Mutating a Nanobody Against a Bacterial Plasmid Stabilization System Protein

The target was a bacterial plasmid stabilization system protein: MKIVQILQSRKFDKQYKKLPDDIKKAYQKQLGFLLSDSQHPSLNMKKLQGEDNIWECRINISYRFTFQFENNIIYLRSIGTHSILKFPLILS

The starting nanobody, numbered sequentially along its chain, was: QVQLVESGGGLVQPGGRLRLSCAASGFTVNPALMQWYRQSPGTERELVAAIGLGGSNTDYGDSVKGRFTISRDNAKTTVYLEMNSLKPEDTATYYCSAYALTKYYWGRGTQVTVSS

Folding the sequences together gives this model.
């Protein structure tokens, strides 16, 4: 996965700001893996069903983040607990 | 405080070479993505090259592929751009960029001029 740019939604920014500090640090580590080795097993990266180019990655047992990938650009969409990612279109 | 400082720009003839460096300081974590952008007067800023944290995830703008090489040294928090076979259309201000902690940081730029 070649990545030349990272963009993020306003929703992602709001969700990120509310995260505990240890989760912010864990997310940064996972983003680093995504950008260096998208096959890293700790990412547990999977495509969301029924969505073209939308992916979910694990931060830890409770937290996930989602992104869209197109034209070598990551568009960060949401970050939070499992229930937030289950309904990504509800949180705005 | 975060600082990105570019160096290595200058005047060179067509077909020449330059090596740009960007020294980063003040980051509490290694930036997840480091990039080189360029801009000529009257144009939009253009992505030249990007490199991920591990150093092997690289990509380039179409106009520079095969001529430019990006690399990084995480111990020095420094990114490099090796520029070969330079052309007049490569003339621009070159900016270093780093993405860390959901923010982009920018250097002041270094001028590269390719002219006879």
């Amino acid at each position: 996965m070649k990545i030349v740019q990272i963009l993020q939604s306003r929703k992602f920014d709001k969700q990120y700001k509310k995260l505990p500090d240890d989760i912010k640090k864990a997310y940064q580590k996972q983003l680093g893996f995504l950008l260096s080795d998208s096959q890293h097993p700790s990412l547990n990266m999977k495509k969301l069903q029924g969505e073209d180019n939308i992916w979910e990655c694990r931060i830890n047992i409770s937290y996930r983040f989602t992104f869209q990938f197109e034209n070598n650009i990551i568009y960060l969409r949401s970050i939070g607990t499992h229930s937030i990612l289950k309904f990504p279109l509800i949180l705005s | 405080q975060v600082q990105l400082v570019e160096s290595g720009g200058g005047l060179v003839q067509p077909g020449g070479r330059l090596r740009l460096s960007c020294a980063a300081s003040g980051f509490t974590v290694n930036p997840a993505l480091m990039q080189w952008y360029r801009q000529s007067p009257g144009t939009e800023r253009e992505l030249v090259a990007a490199i991920g944290l591990g150093g092997s995830n690289t990509d380039y703008g179409d106009s520079v592929k095969g001529r430019f090489t990006i690399s990084r040294d995480n111990a020095k928090t420094t990114v490099y751009l090796e520029m070969n076979s330079l052309k007049p259309e490569d003339t621009a201000t070159y900016y270093c960029s780093a993405y860390a902690l959901t923010k982009y940081y920018w250097g002041r730029g270094t001028q590269v001029t390719v002219s006879s």

All structures and effects on binding described here were computed predictions, not measurements.

The first candidate changed the binder's leucine 33 to tyrosine, in CDR1, and was expected to be a weaker binder than the starting design. Leu33 had rested against target Gln5 and Ile6, whereas the mutant could not be placed reliably on the target. The ring may have been too bulky for the site. The starting design remained the incumbent.

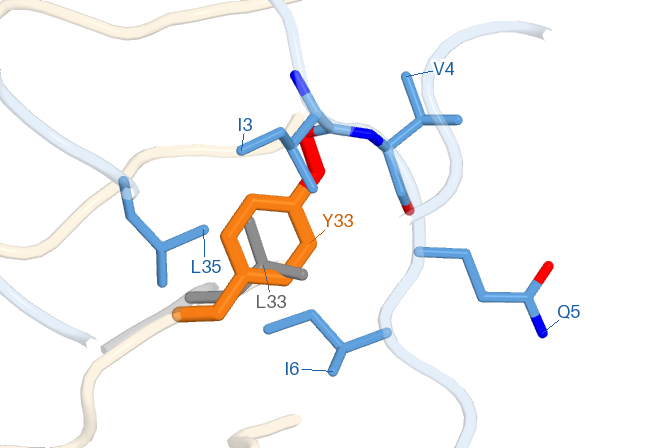
Leucine 33 to tyrosine near target Gln5 and Ile6, with the old side chain in gray, the new one in orange and target residues in blue. Dashes in these pictures mark polar contacts in a single prediction; only those that persist from model to model count as bonds in the text.

Mutating aspartate 59 to isoleucine, in CDR2, greatly improved the modelled interface. Aspartate had touched target Lys2 and Val4 and hydrogen-bonded to Asn72. Isoleucine gave up the bond but lay against the same residues, and binder Leu33 gained contact with target Ile3. A branched hydrocarbon plausibly suited the largely nonpolar N-terminal segment of the target, at least in this version of the binder. This candidate became the incumbent.

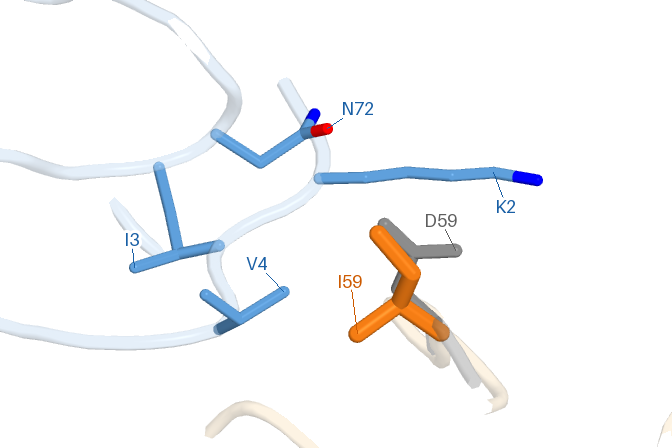
Aspartate 59 to isoleucine, beside target Lys2, Ile3, Val4 and Asn72.

In CDR3, changing threonine 102 to alanine gave a binder expected to be stronger. Either residue touched target Tyr16 and made a backbone hydrogen bond to target Gln8. The gains lay elsewhere: binder Val29 and the backbone of binder Asn30 engaged target Gln28, and binder Tyr99 formed a hydrogen bond to target Tyr27. The smaller side chain may have let the loops settle closer to the target's helix. The mutation was kept.

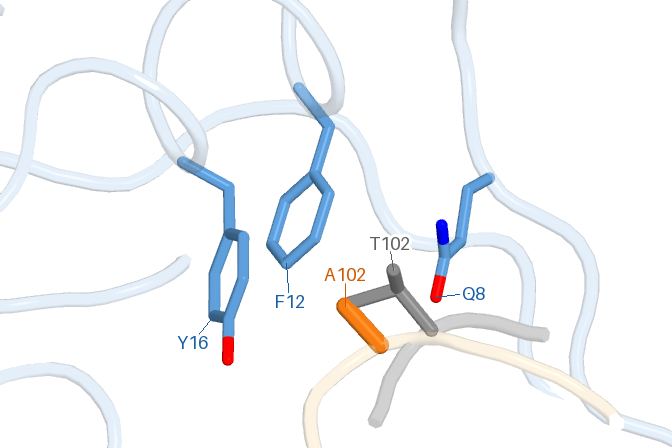
Threonine 102 to alanine, with target Gln8, Phe12 and Tyr16.

The next candidate changed alanine 32 to histidine, in CDR1, and the modelled interface deteriorated. Alanine had touched only target Leu31. Histidine also reached target Gln28 and Leu35 and hydrogen-bonded to the target backbone at Gln28 and Gly32. However, binder Val29 and Asn30 lost their hold on Gln28, and binder Leu53 parted from Gly32. The ring apparently made its contacts at its neighbours' expense, and it was not retained.

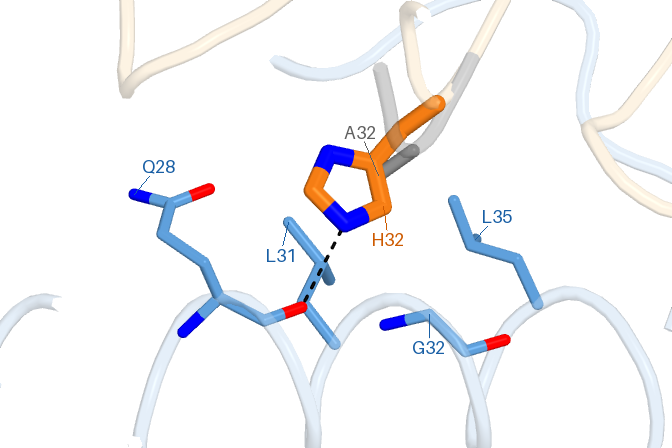
Alanine 32 to histidine, facing target Gln28, Leu31, Gly32 and Leu35.

Changing tyrosine 99 to leucine, in CDR3, was predicted to give a far weaker binder. Tyrosine had lain against target Ile6, Gln8 and Leu31 while hydrogen-bonding to Gln8 and Tyr27, thereby bridging a strand and a helix. Leucine kept only the Ile6 contact, and binder Leu33 lost target Ile3. Hydrophobicity without the reach and hydroxyl of tyrosine seemed insufficient, and the incumbent stood.

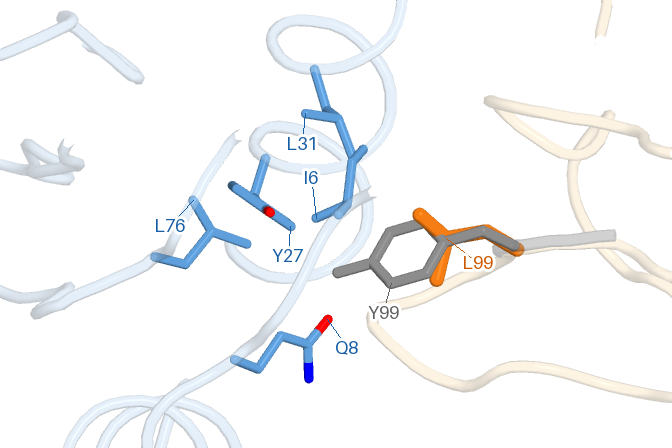
Tyrosine 99 to leucine, among target Ile6, Gln8, Tyr27 and Leu31.

With the mutation of tyrosine 99 to asparagine, the modelled interface deteriorated severely. No dependable binding arrangement emerged, so the new contacts could not be described. Asparagine can form hydrogen bonds, but it was probably too short and polar to replace a ring lying against target Ile6 and Leu31. Tyrosine stayed.

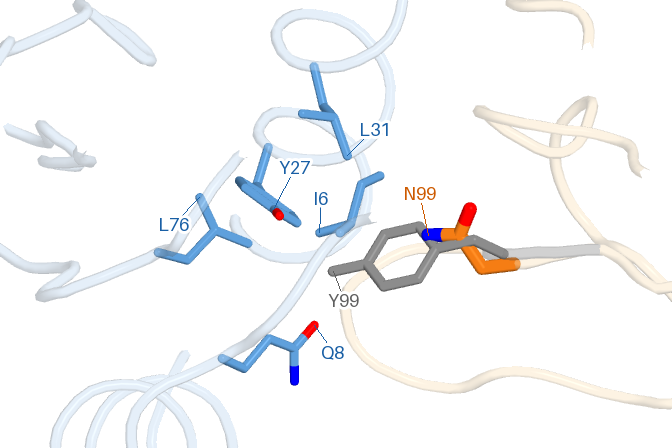
Tyrosine 99 to asparagine, laid onto the earlier design's pose near target Ile6, Gln8, Tyr27 and Leu31.

Mutating leucine 101 to phenylalanine, also in CDR3, left predicted binding essentially unchanged. Leucine had touched target Gln28, with its backbone hydrogen-bonded to target Tyr16 and Gln28. Phenylalanine kept the Gln28 interactions and reached target Lys24 and Lys25, but lost the bond to Tyr16. Binder Leu33 and Asn57 also picked up target Leu35 and Lys2, respectively. The gains and the loss may have cancelled, and the incumbent kept its leucine.

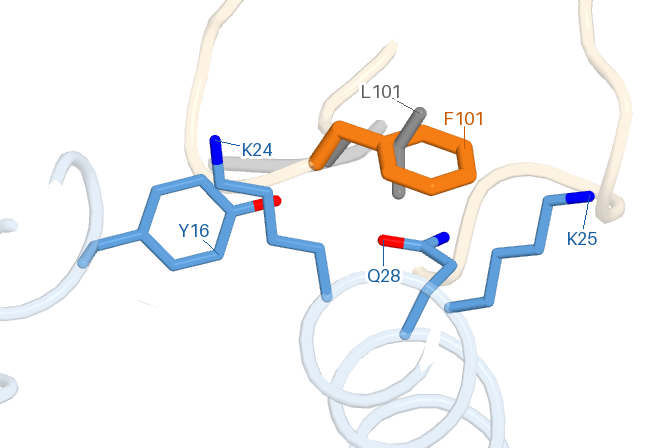
Leucine 101 to phenylalanine, with target Tyr16, Lys24, Lys25 and Gln28.

The following candidate combined alanine 32 to valine with glycine 52 to alanine, and it was expected to be a stronger binder. Where Ala32 had met only target Leu31, Val32 also covered target Gln28, Gly32 and Leu35. In CDR2, Gly52 had made no consistent contact, while Ala52 met target Leu35. Binder Leu53 lost target Gly32, as it had with histidine at position 32, but this time binder Val29 and Asn30 held on. Small nonpolar additions seemed to fit this face of the helix, although neither mutation could be credited separately. Both passed into the new incumbent.

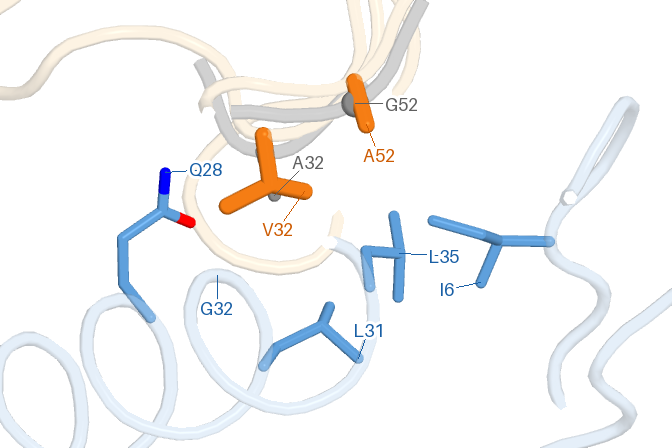
Alanine 32 to valine and glycine 52 to alanine, near target Gln28, Leu31, Gly32 and Leu35.

Changing the binder's glutamine 35 to tyrosine, in CDR1, caused the modelled interface to deteriorate. Tyrosine preserved glutamine's hydrogen bond to the backbone of target Val4 and added packing against that residue. Meanwhile binder Leu33 lost target Gln5 and gained target Leu35, which suggested that the ring had nudged this neighbour away from the strand. Glutamine was retained.

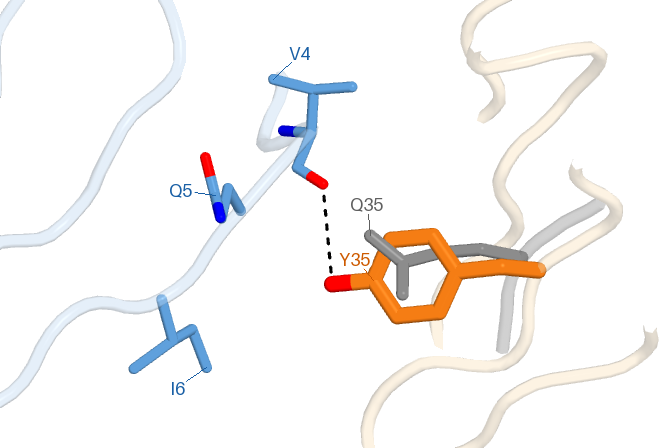
Glutamine 35 to tyrosine, alongside target Val4, Gln5 and Ile6.

Valine 29 to threonine, in CDR1, was paired with tyrosine 99 to asparagine, and the result was expected to be a much weaker binder. In the incumbent, Val29 touched target Gln28 and Tyr99 bridged the strand and helix; for the mutant, the position on the target was too uncertain to interpret. Asparagine at 99 had already been very damaging alone and could account for the result, leaving the effect of threonine unknown. Neither mutation was kept.

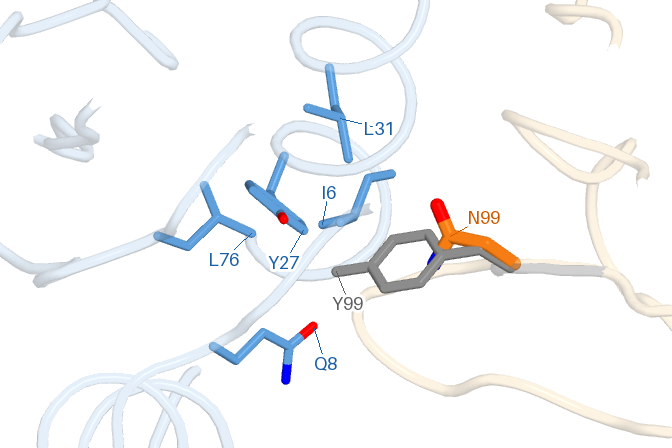
Tyrosine 99 to asparagine in the double mutant, laid onto the earlier design's pose beside target Ile6, Gln8 and Tyr27.

Another candidate changed tyrosine 99 to phenylalanine, and a weaker binder was predicted. The ring still lay against target Ile6, Gln8 and Leu31, but without the hydroxyl the hydrogen bonds to target Gln8 and Tyr27 disappeared. Binder Leu33 also lost target Gln5. The penalty was milder than with leucine or asparagine, implying that ring and hydroxyl each contributed. The incumbent was unchanged.

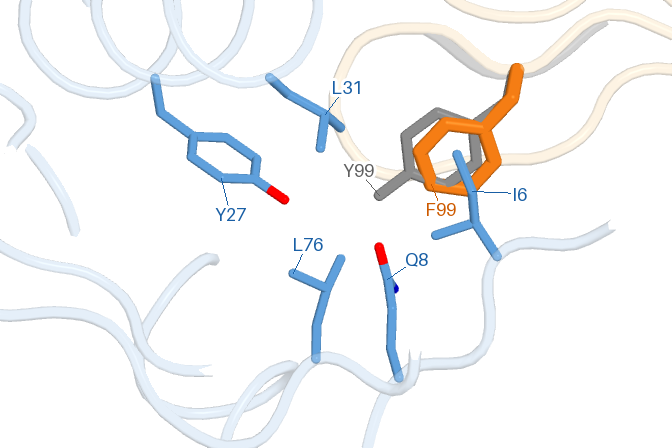
Tyrosine 99 to phenylalanine, with target Ile6, Gln8, Tyr27 and Leu31.

When leucine 101 to phenylalanine was combined with alanine 102 to phenylalanine, the modelled interface deteriorated sharply. Phe101 retained target Gln28 but lost the backbone bond to target Tyr16. Phe102 kept alanine's interactions and added packing against target Gln8 and Lys17. Elsewhere, the hydrogen bonds from binder Asn30 to target Gln28 and from binder Tyr99 to target Tyr27 vanished. Those bonds had appeared when position 102 shrank, and Phe101 alone had been neutral in an earlier incumbent, so bulk at 102 was the likelier cause, though it was not tested alone. The pair was discarded.

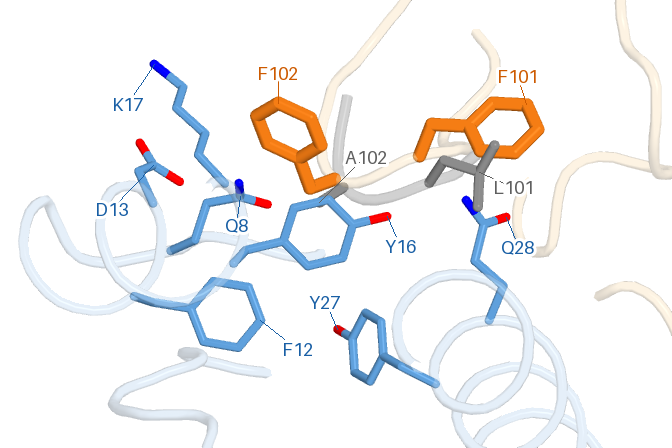
Leucine 101 to phenylalanine and alanine 102 to phenylalanine, near target Gln8, Tyr16, Lys17 and Gln28.

Mutation of tyrosine 99 to arginine produced a candidate expected to be a far weaker binder, and it was set aside. The prediction did not settle on a credible complex. Arginine offers length and hydrogen-bond donors, but its charge was probably ill suited to the place the ring had occupied against target Ile6 and Leu31.

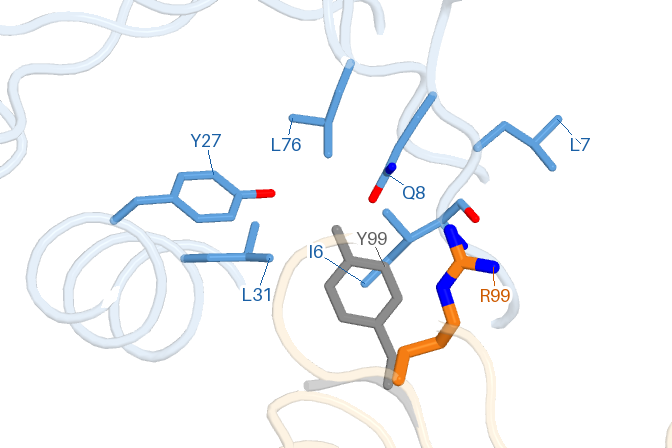
Tyrosine 99 to arginine, laid onto the earlier design's pose among target Ile6, Gln8, Tyr27 and Leu31.

On changing valine 29 to phenylalanine, the modelled interface deteriorated. Phenylalanine maintained valine's contact with target Gln28 and extended to target Lys25, with no losses seen elsewhere. The contacts therefore did not explain the result. Valine remained in the incumbent.

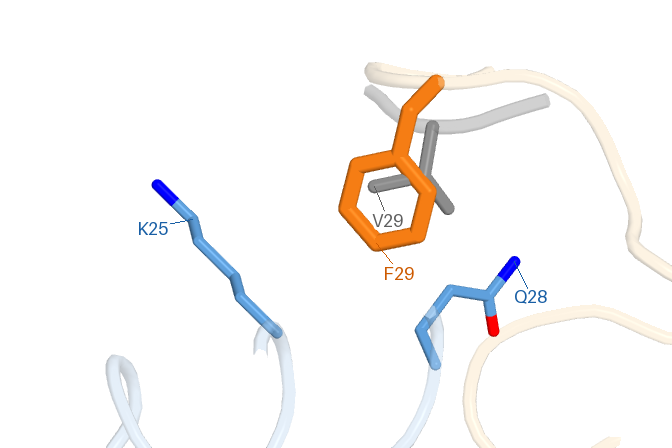
Valine 29 to phenylalanine, next to target Lys25 and Gln28.

Returning isoleucine 59 to aspartate left the modelled interface about as good as before. Isoleucine had by now been touching target Lys2, Ile3, Val4 and Asn72, whereas aspartate touched Val4 and restored the hydrogen bond to Asn72. The contacts did not show why a substitution that had mattered so much earlier now mattered so little. Possibly the mutations acquired in between had made the binder less dependent on this position. Isoleucine was kept.

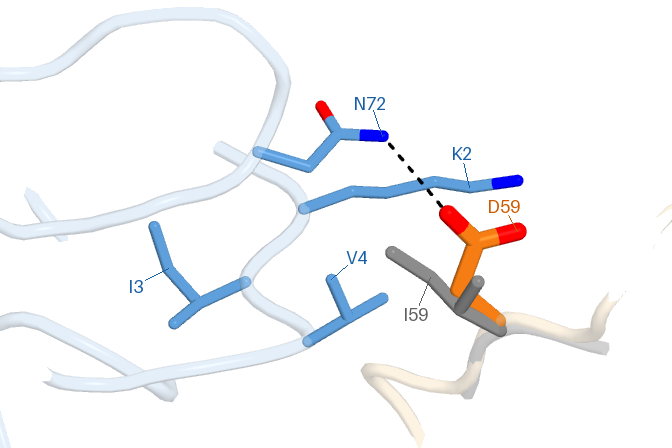
Isoleucine 59 to aspartate, with target Lys2, Ile3, Val4 and Asn72.

A candidate changing leucine 33 to serine was expected to be a weaker binder. Leucine had covered target Ile3, Gln5 and Ile6, while serine only grazed target Leu35. Binder Gln35 lost its hydrogen bond to the backbone of target Val4, and binder Ile59 lost target Asn72. A new backbone bond from binder Thr58 to target Lys2 apparently could not compensate, and the incumbent held.

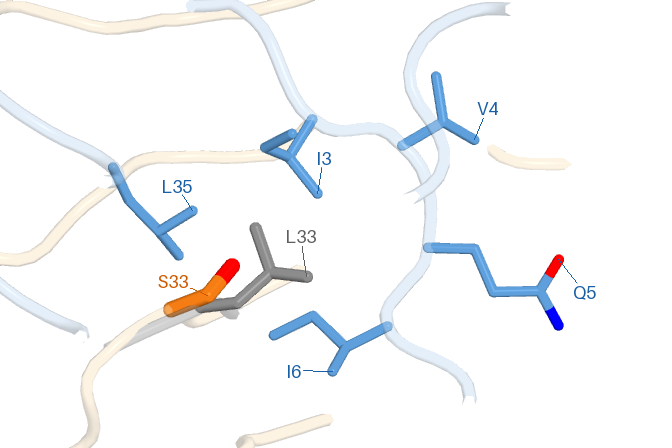
Leucine 33 to serine, near target Ile3, Gln5, Ile6 and Leu35.

Mutating leucine 33 to glycine made the modelled interface deteriorate greatly. Glycine had no persistent contact with the target, and the bond from binder Gln35 to the backbone of target Val4 was again lost. Leucine's packing probably helped hold that neighbouring bond in place, and glycine may also have loosened the binder's backbone. The mutation was rejected.

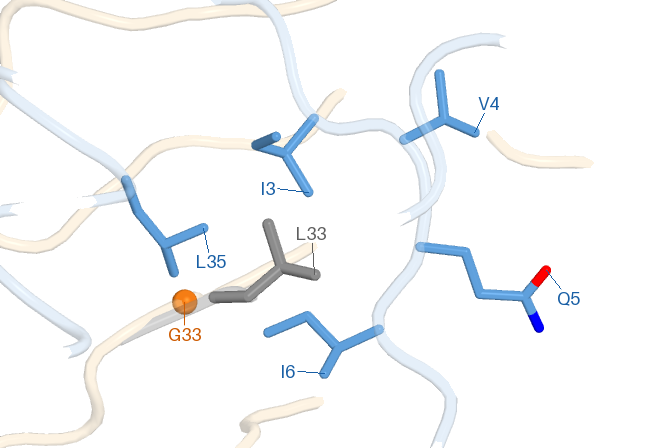
Leucine 33 to glycine, beside target Ile3, Val4, Gln5 and Ile6.

The best design overall carried alanine 32 to valine, glycine 52 to alanine, aspartate 59 to isoleucine and threonine 102 to alanine. Its interface was predicted with confidence, and it was expected to be a far stronger binder than the starting nanobody.

Its sequence was: QVQLVESGGGLVQPGGRLRLSCAASGFTVNPVLMQWYRQSPGTERELVAAIALGGSNTIYGDSVKGRFTISRDNAKTTVYLEMNSLKPEDTATYYCSAYALAKYYWGRGTQVTVSS

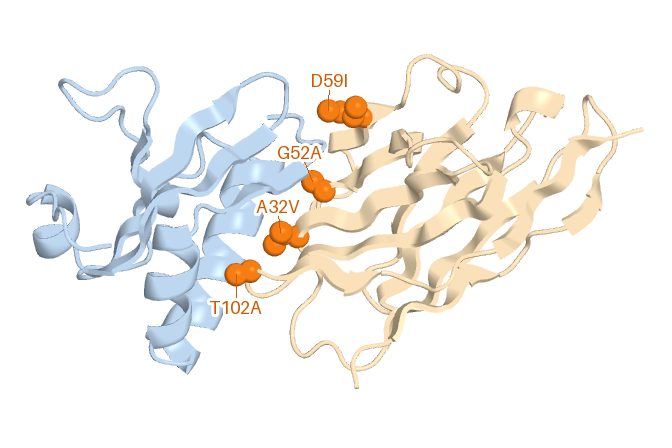
The whole final complex, with the target in pale blue, the binder in pale orange and the side chains that differ from the start as orange spheres.

The predictions favored a binder that engaged both the target's N-terminal segment, from Met1 to Gln8, and its helical face, from Tyr27 to Leu35. Binder positions 99 and 33 appeared to carry this interface. Position 99 called for tyrosine, with its ring against target Ile6 and Leu31 and its hydroxyl bonded to target Gln8 and Tyr27. Phenylalanine fell short, and leucine, asparagine and arginine fell far shorter. Position 33 favored the medium-sized, nonpolar leucine over tyrosine, serine or glycine, and nearby position 35 favored glutamine over tyrosine for bonding to the target backbone.

Around this core, the predictions favored compact nonpolar side chains on the binder: valine at 32 together with alanine at 52, and alanine at 102. Isoleucine suited position 59, although aspartate did about as well once the other mutations were present. The changes to avoid were removing the core side chains and introducing rings at 29, 32, 33, 35 and probably 102, with phenylalanine tolerated at 101. Such rings often added contacts without improving predicted binding, and the favored side chains were those that fitted while leaving the surrounding hydrogen bonds intact.